# Side-chain replacements in a nanobody against a KTSC domain protein

The starting design is a 122-residue nanobody modelled against a KTSC domain-containing protein from Flavobacterium sp.

Target sequence: MKIFYTLLLLFLISNNSYSQNNCDQLPYSFSSYNEALKLVGNAKFSFVDYLNTSKSTVIQGAKYYSCDNKSGFMIIGVNNQRYIHQGVPINVWNNFKTAGSFGSFYNIYIKNNYQLSLK

Starting nanobody, numbered sequentially rather than by an antibody scheme: QVQLVESGGGSVQAGGSLRLSCAASGSTSSIKLIGWYRQAPGKQRELVAAIMLGLGINYADFVKGRFTISRDNAKNTVYLQMNSLKPEDTAVYYCKAIEPAGPDSEYAYEYWGQGTQVTVSS

Folding the sequences together gives this model.
């Protein structure tokens, strides 16, 4: 009975559940891509949207996160790798969602144009 | 095929100005993005400014307010006006154009110029 209480207490103490941070608390610059993926993916945004990429053989999901409904982060799967972009204007995101080819649009307008800010 | 030729580079004192030109030739009707990138020694190539057809102009944060990209459609030429130049702007400046690889392709073709050197002395 003491061992169960000790294990339960340690389990409860070791559960580091943090409140979801608001997007306005995110840093402008990140120490790594993995840090950015974690912080952006866990923060609360006023606008979150996704792109159904079932028609694409190259793009494997895309999700848009905006704090101000003007620009935002985009997390995207491309050829089995995940990328994060920063400062993507909402009009670029909206045009991306209606593109005839998601792969072509990404390669032309997004890749190398909205780079994550690293420290 | 698209060919890009840069010109207008050179040496200038800090605070000075230069105007870069990029003349595009060949089959240019499918170009969706044309712009400027730069590479300093030992650094990765980075965006400076780009015209995105139908989506406006994108400036890198470090050049906002100092540099202006423009296009002369009659000459098929893109310009980069660079004012208030700093020693940190010293780099090779490349013109880039991007088009879809085909009507149904998910890929794009990138075309690069040979680059023009900009050197800003203190």
């Amino acid at each position: 009975m003491k061992i169960f209480y000790t294990l339960l207490l340690l389990f409860l103490i070791s559960n580091n559940s943090y409140s979801q941070n608001n997007c306005d608390q995110l840093p402008y610059s990140f120490s790594s891509y993995n840090e950015a993926l974690k912080l952006v993916g866990n923060a609360k945004f006023s606008f979150v949207d996704y792109l159904n990429t079932s028609k694409s053989t190259v793009i494997q999901g895309a999700k848009y996160y905006s704090c101000d409904n003007k620009s935002g982060f985009m997390i995207i799967g491309v050829n089995n790798q995940r990328y994060i972009h920063q400062g993507v204007p909402i009009n670029v995101w909206n045009n991306f969602k209606t593109a005839g080819s998601f792969g072509s649009f990404y390669n032309i307008y997004i890749k190398n144009n909205y780079q994550l800010s690293l420290k | 095929q698209v060919q890009l030729v840069e010109s207008g580079g050179g040496s200038v004192q800090a605070g000075g100005s230069l105007r870069l030109s990029c003349a595009a030739s060949g089959s240019t009707s499918s170009i969706k993005l044309i712009g400027w990138y730069r590479q300093a020694p030992g650094k990765q190539r980075e965006l400076v400014a780009a015209i995105m057809l139908g989506l406006g102009i994108n400036y890198a944060d470090f050049v906002k307010g100092r540099f202006t990209i423009s296009r002369d459609n009659a000459k098929n030429t893109v310009y980069l006006q660079m004012n208030s130049l700093k020693p940190e702007d010293t780099a090779v400046y490349y013109c880039k154009a991007i088009e879809p690889a085909g009507p149904d392709s998910e890929y794009a073709y990138e075309y690069w110029g040979q680059g023009t050197q900009v050197t800003v002395s203190s």

The nanobody's three binding loops, CDR1 to CDR3, meet a largely helical surface. Its K32, L33, I98, P100 and A108 gather around target I108, while M52 and L55 lie against target Y109. Binder Y37 and N58 hydrogen-bond to target N113, and binder E106 reaches the target's S56–V58 loop.

All structures and binding effects here are computed and would need confirming by experiment. Each variant replaces nanobody residues in the current lead, the best design so far.

## E99M

Problem: E99 in CDR3 only grazes target I108. A colleague expects E99M to bind more poorly than the starting design. Do the predictions agree?

Solution: No, predicted binding is comparable, and the starting design stays. Methionine also just grazes I108, so the charge here probably matters little.

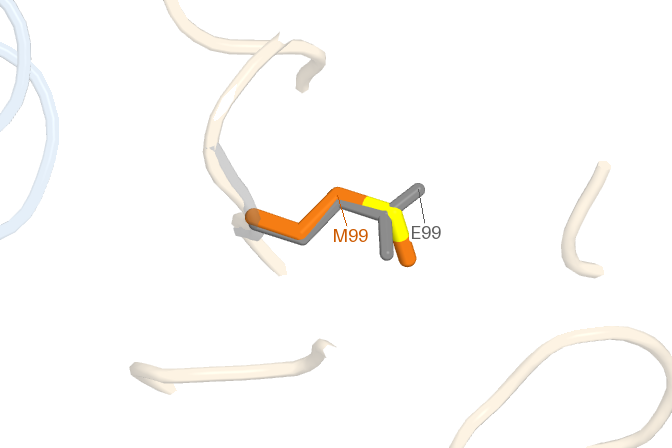
E99M, with the old side chain gray and the new one orange; target residues, blue in these close-ups, are too distant to be drawn here. Throughout, dashed lines are the polar contacts of just the one model drawn; the description keeps to bonds found in a majority of the models.

## M52W, L53F, E106Q and Y107H

Problem: In CDR2, M52 packs against target Y109 and L53 brushes it. In CDR3, E106 hydrogen-bonds to target S56, T57 and nearby backbone, while Y107 rests on target V58. Are these replacements a gain or a loss?

Solution: A large predicted loss. No reliable bound arrangement emerges, so there are no new contacts to interpret, and no single replacement can be blamed.

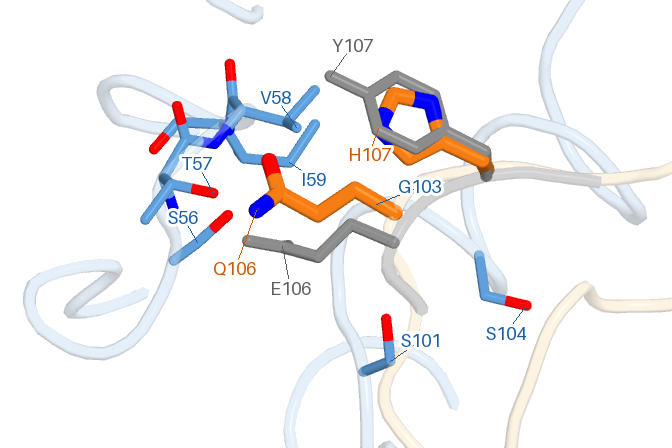
E106Q and Y107H overlaid on the current lead's pose, near target S56–I59, S101, G103 and S104.

## Y107D

Problem: Binder Y107 rests on target V58. Is Y107D going to bind worse?

Solution: Yes, it is predicted to. Aspartate leaves V58 and barely reaches target S104 and N107, although binder L55 gains a backbone hydrogen bond to target N91. A charge without a partner may be costly here.

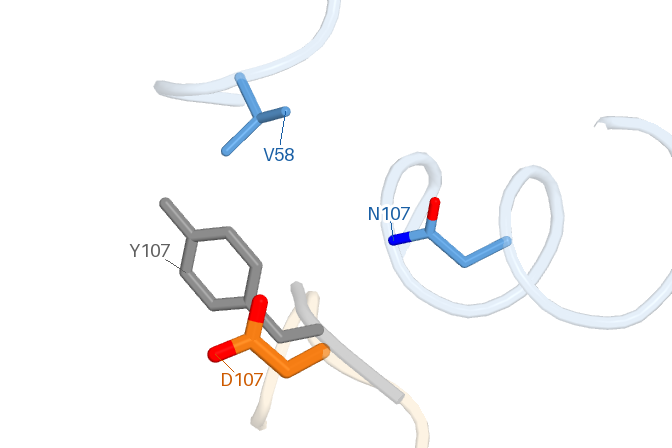
Y107D with target V58 and N107.

## L33M, G54K, L55F and Y107I

Problem: L33 in CDR1 touches target I108, and Y107 touches target V58. In CDR2, G54 has no lasting contact, while L55 lies on target N95, F105 and Y109. Good idea or bad idea?

Solution: Good idea: predicted affinity rises, and this becomes the current lead. K54 now lies against target N95, F105 and Y109, and F55 covers these plus V92. M33 and I107 touch the target only lightly. Binder Y37 and L47 gain hydrogen bonds involving target N112 and Q115, while E106 loses some of its own. Fuller coverage of the helical patch plausibly helps, but the replacements cannot be credited separately.

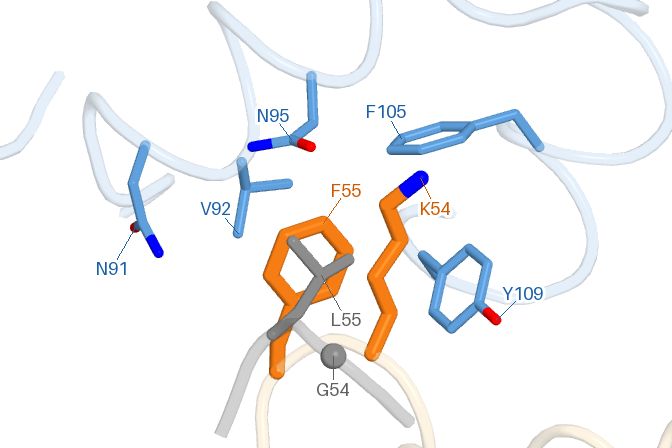
L55F and G54K with target N91, V92, N95, F105 and Y109.

## N58Y

Problem: N58 in CDR2 hydrogen-bonds to the backbone of target N113. Is a colleague justified in expecting N58Y to bind more poorly?

Solution: Yes, predicted binding is far weaker. Tyrosine packs against target Y114 but gives up the N113 bond, and binder L47 loses its bond to target Q115. Ring packing apparently cannot make up for these polar links.

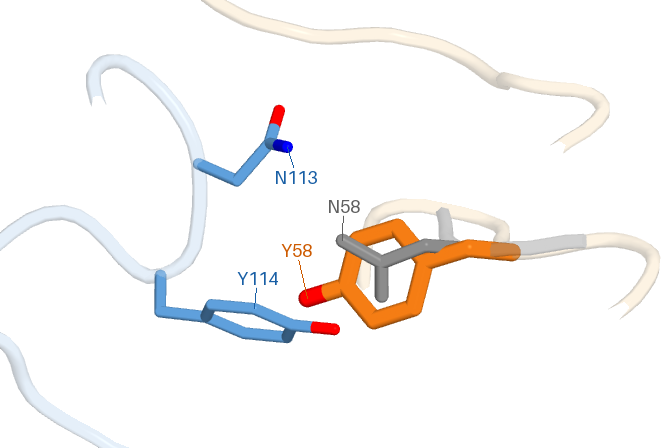
N58Y with target N113 and Y114.

## N58R

Problem: The current lead retains N58 and its bond to the target N113 backbone. Would N58R be a gain or a loss?

Solution: A predicted gain, making this the current lead. Arginine keeps the bond and adds packing against target N113 and Y114. Its long chain and hydrogen-donating tip probably let it do both jobs.

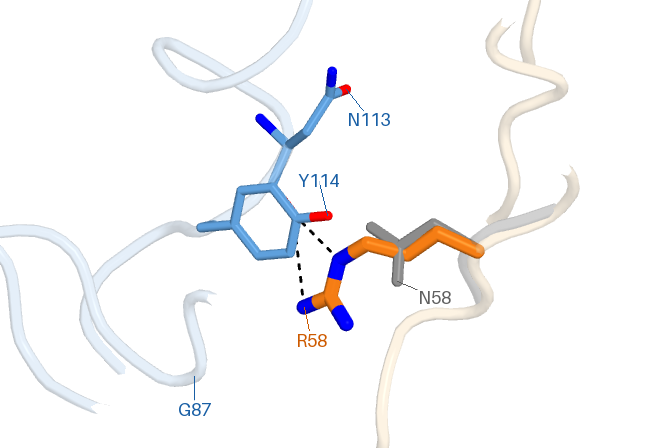
N58R with target G87, N113 and Y114.

## F55Y, E99D, E106D and I107V

Problem: F55 covers target V92, N95, F105 and Y109, and E106 hydrogen-bonds to target S56, G103 and S104. E99 and I107 make only glancing contacts. Will this variant bind worse?

Solution: Yes, far worse in the prediction. Y55 loses target V92, and binder K54 loses its packing. The shorter D106 gains bonds to target S101 and N107 but drops the backbone pairing with S104. D99 and V107 contribute little contact. Either disturbed region could be responsible, so chemically similar replacements are not necessarily safe.

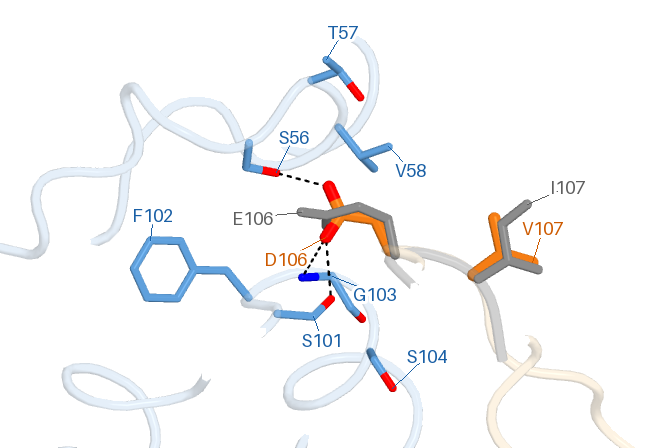
E106D and I107V with target S56–V58 and S101–S104.

## K96R

Problem: K96 in CDR3 hydrogen-bonds to target N112. Is K96R a good idea or a bad one?

Solution: Neither, really. Predicted binding holds steady, and the current lead keeps lysine. Arginine bonds to the target K111 backbone and leans on N112, while binder M52 gains contact with target N113. This looks like an even trade.

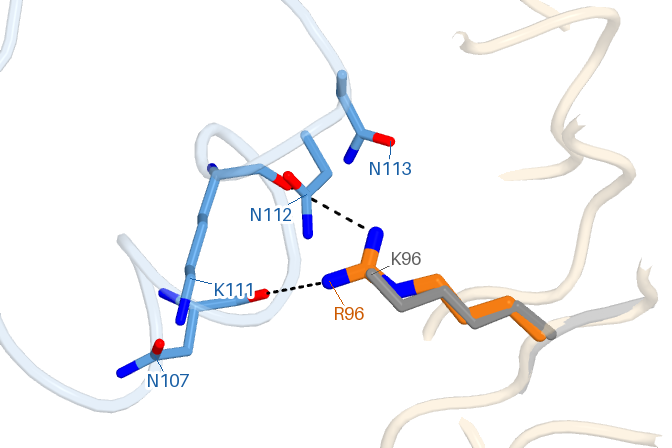
K96R with target N107 and K111–N113.

## A50N

Problem: A50 in CDR2 just brushes target N113. A colleague thinks A50N will bind more poorly. Is that so?

Solution: Yes, predicted binding falls. Asparagine forms a hydrogen bond to N113, but binder Y37 loses its bond to the target N112 backbone. The larger side chain may crowd this spot.

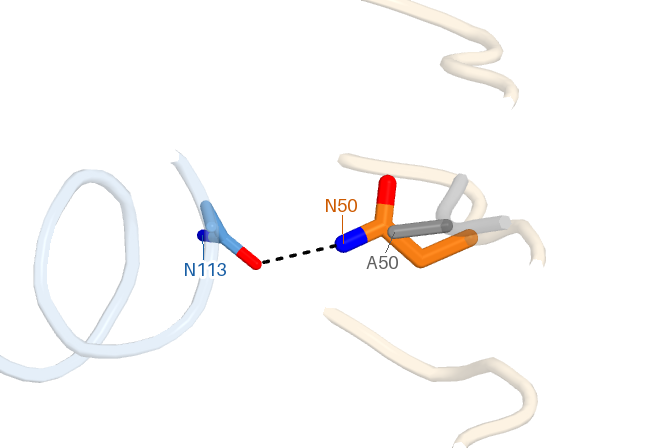
A50N with target N113.

## A50H

Problem: A50 remains in light contact with target N113. Would A50H be a gain or a loss?

Solution: A large predicted loss. Histidine also bonds to N113, but binder Y37 loses its hold on both target N112 and N113. The penalty grows from asparagine to histidine, which suggests that space is limited.

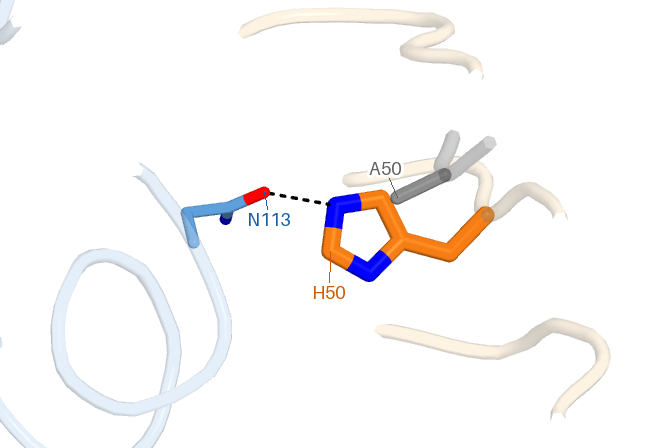
A50H with target N113.

## M52W and P100L

Problem: M52 lies against target Y109, and P100 in CDR3 against target I108. Is this variant going to bind worse?

Solution: Yes, it is predicted to be far worse, with no dependable placement on the target. Tryptophan may be too bulky, or losing proline may loosen CDR3, but the effects cannot be separated.

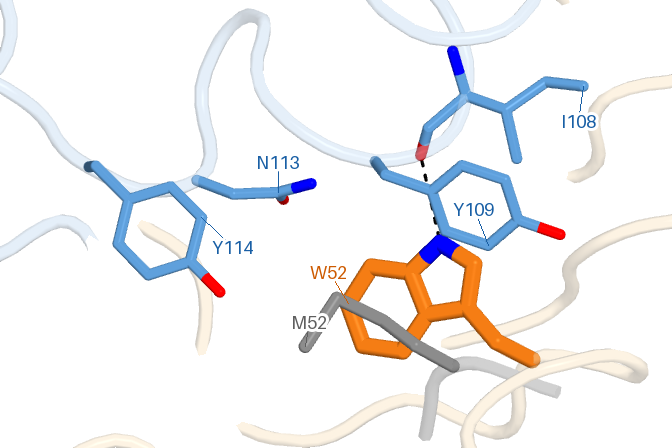
M52W with target I108, Y109, N113 and Y114.

## M52F, K54G, F55L and R58H

Problem: M52 touches target Y109, K54 and F55 cover the patch around target F105, and R58 holds target N113 and Y114. Good idea or bad idea?

Solution: Bad idea: predicted binding drops sharply, and the bound arrangement is uncertain. G54 and L55 were compatible with the starting complex, which casts suspicion on F52 or H58 without isolating either.

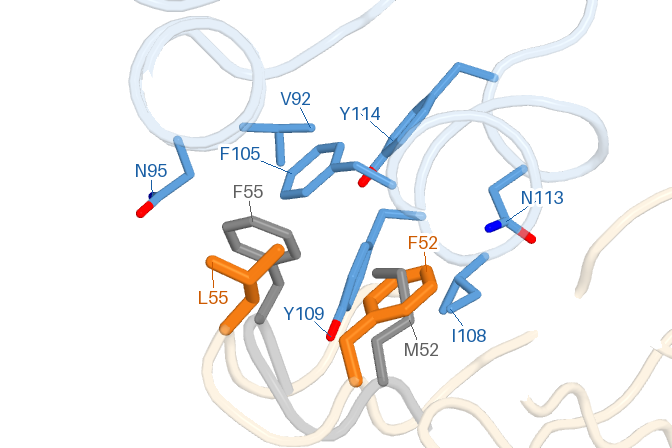
F55L and M52F with target V92, N95, F105, I108, Y109, N113 and Y114.

## L53D and I98A

Problem: L53 skims target Y109, and I98 in CDR3 packs against target I108. A colleague expects this pair of replacements to weaken binding. Do the predictions agree?

Solution: No, predicted binding is stronger, and this becomes the current lead. D53 hydrogen-bonds to Y109, and the smaller A98 still contacts I108. Binder K32 regains contact with target Y109, though K54 loses target N95 and F105, and Y37 loses its bond to target N112. The new hydrogen bond, an easier fit at I108, or both may explain the gain.

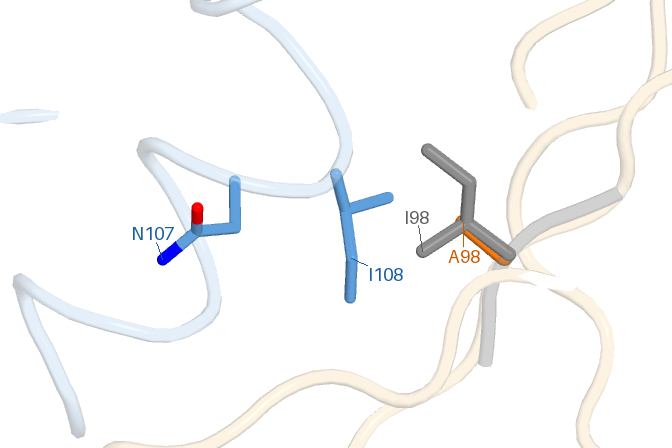
I98A with target N107 and I108.

## D53H and A98L

Problem: D53 bonds to target Y109, and A98 sits against target I108. Would these replacements be a gain or a loss?

Solution: A large predicted loss. H53 only skims Y109, while L98 still touches I108. Binder R45, K54 and K96 lose contacts with target Q115, Y109 and N112, respectively. The missing bond at position 53 or the added bulk at 98 may unsettle the interface.

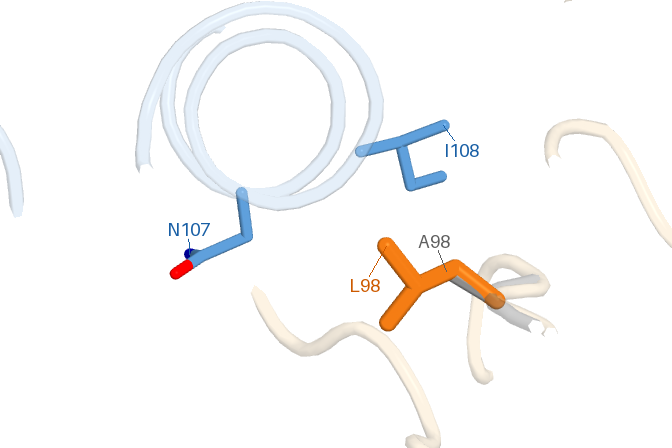
A98L with target N107 and I108.

## E99Q

Problem: E99 still grazes target I108. Will E99Q bind worse?

Solution: No, it is predicted to bind about equally, and the current lead stands. Glutamine makes the same faint contact, while binder E106 slips off target V58. As with methionine, removing this charge seems to matter little.

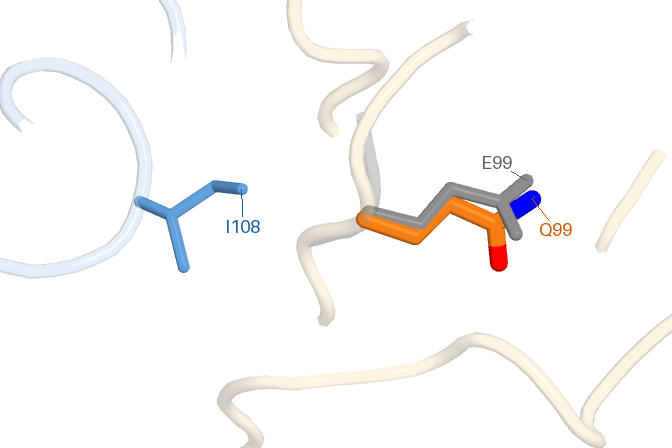
E99Q with target I108.

## What this target wants

The best design carries L33M, L53D, G54K, L55F, N58R, I98A and Y107I. It is predicted to bind far better than the start, with a confidently modelled interface.

Final sequence: QVQLVESGGGSVQAGGSLRLSCAASGSTSSIKMIGWYRQAPGKQRELVAAIMDKFGIRYADFVKGRFTISRDNAKNTVYLQMNSLKPEDTAVYYCKAAEPAGPDSEIAYEYWGQGTQVTVSS

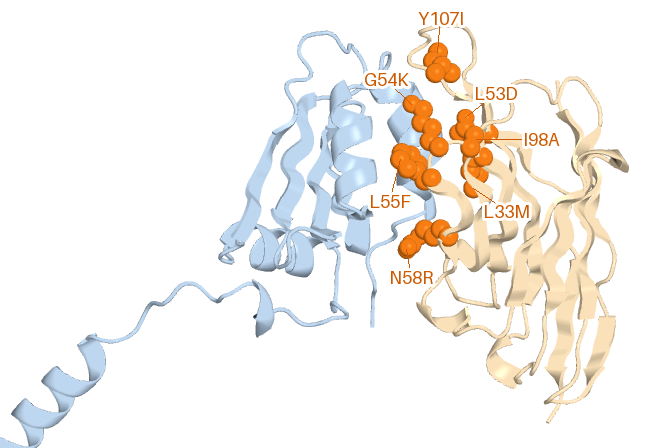
The final complex, with the target pale blue, the nanobody pale orange and side chains that differ from the start as orange spheres.

The predictions favor a long hydrogen-bond donor, arginine, at binder position 58, reaching the target N113 backbone while lying against Y114. They also favor keeping position 50 small, leaving Y37 room to engage target N112 and N113.

Other preferences rest on combined replacements and are less certain. Binder F55 supplies a nonpolar ring for target V92, N95, F105 and Y109, while M52, K54 and the hydrogen-bond acceptor D53 surround Y109. The compact A98 and P100 suit target I108, and E106 links the target's S56 loop to G103 and S104. Position 96 accepts lysine or arginine, and position 99 tolerates methionine or glutamine.

The predictions argue against tyrosine at 58, asparagine or histidine at 50, and aspartate at 107. Aromatic residues at 52 also deserve caution: every variant carrying one loses a reliable pose, although none tests that replacement alone.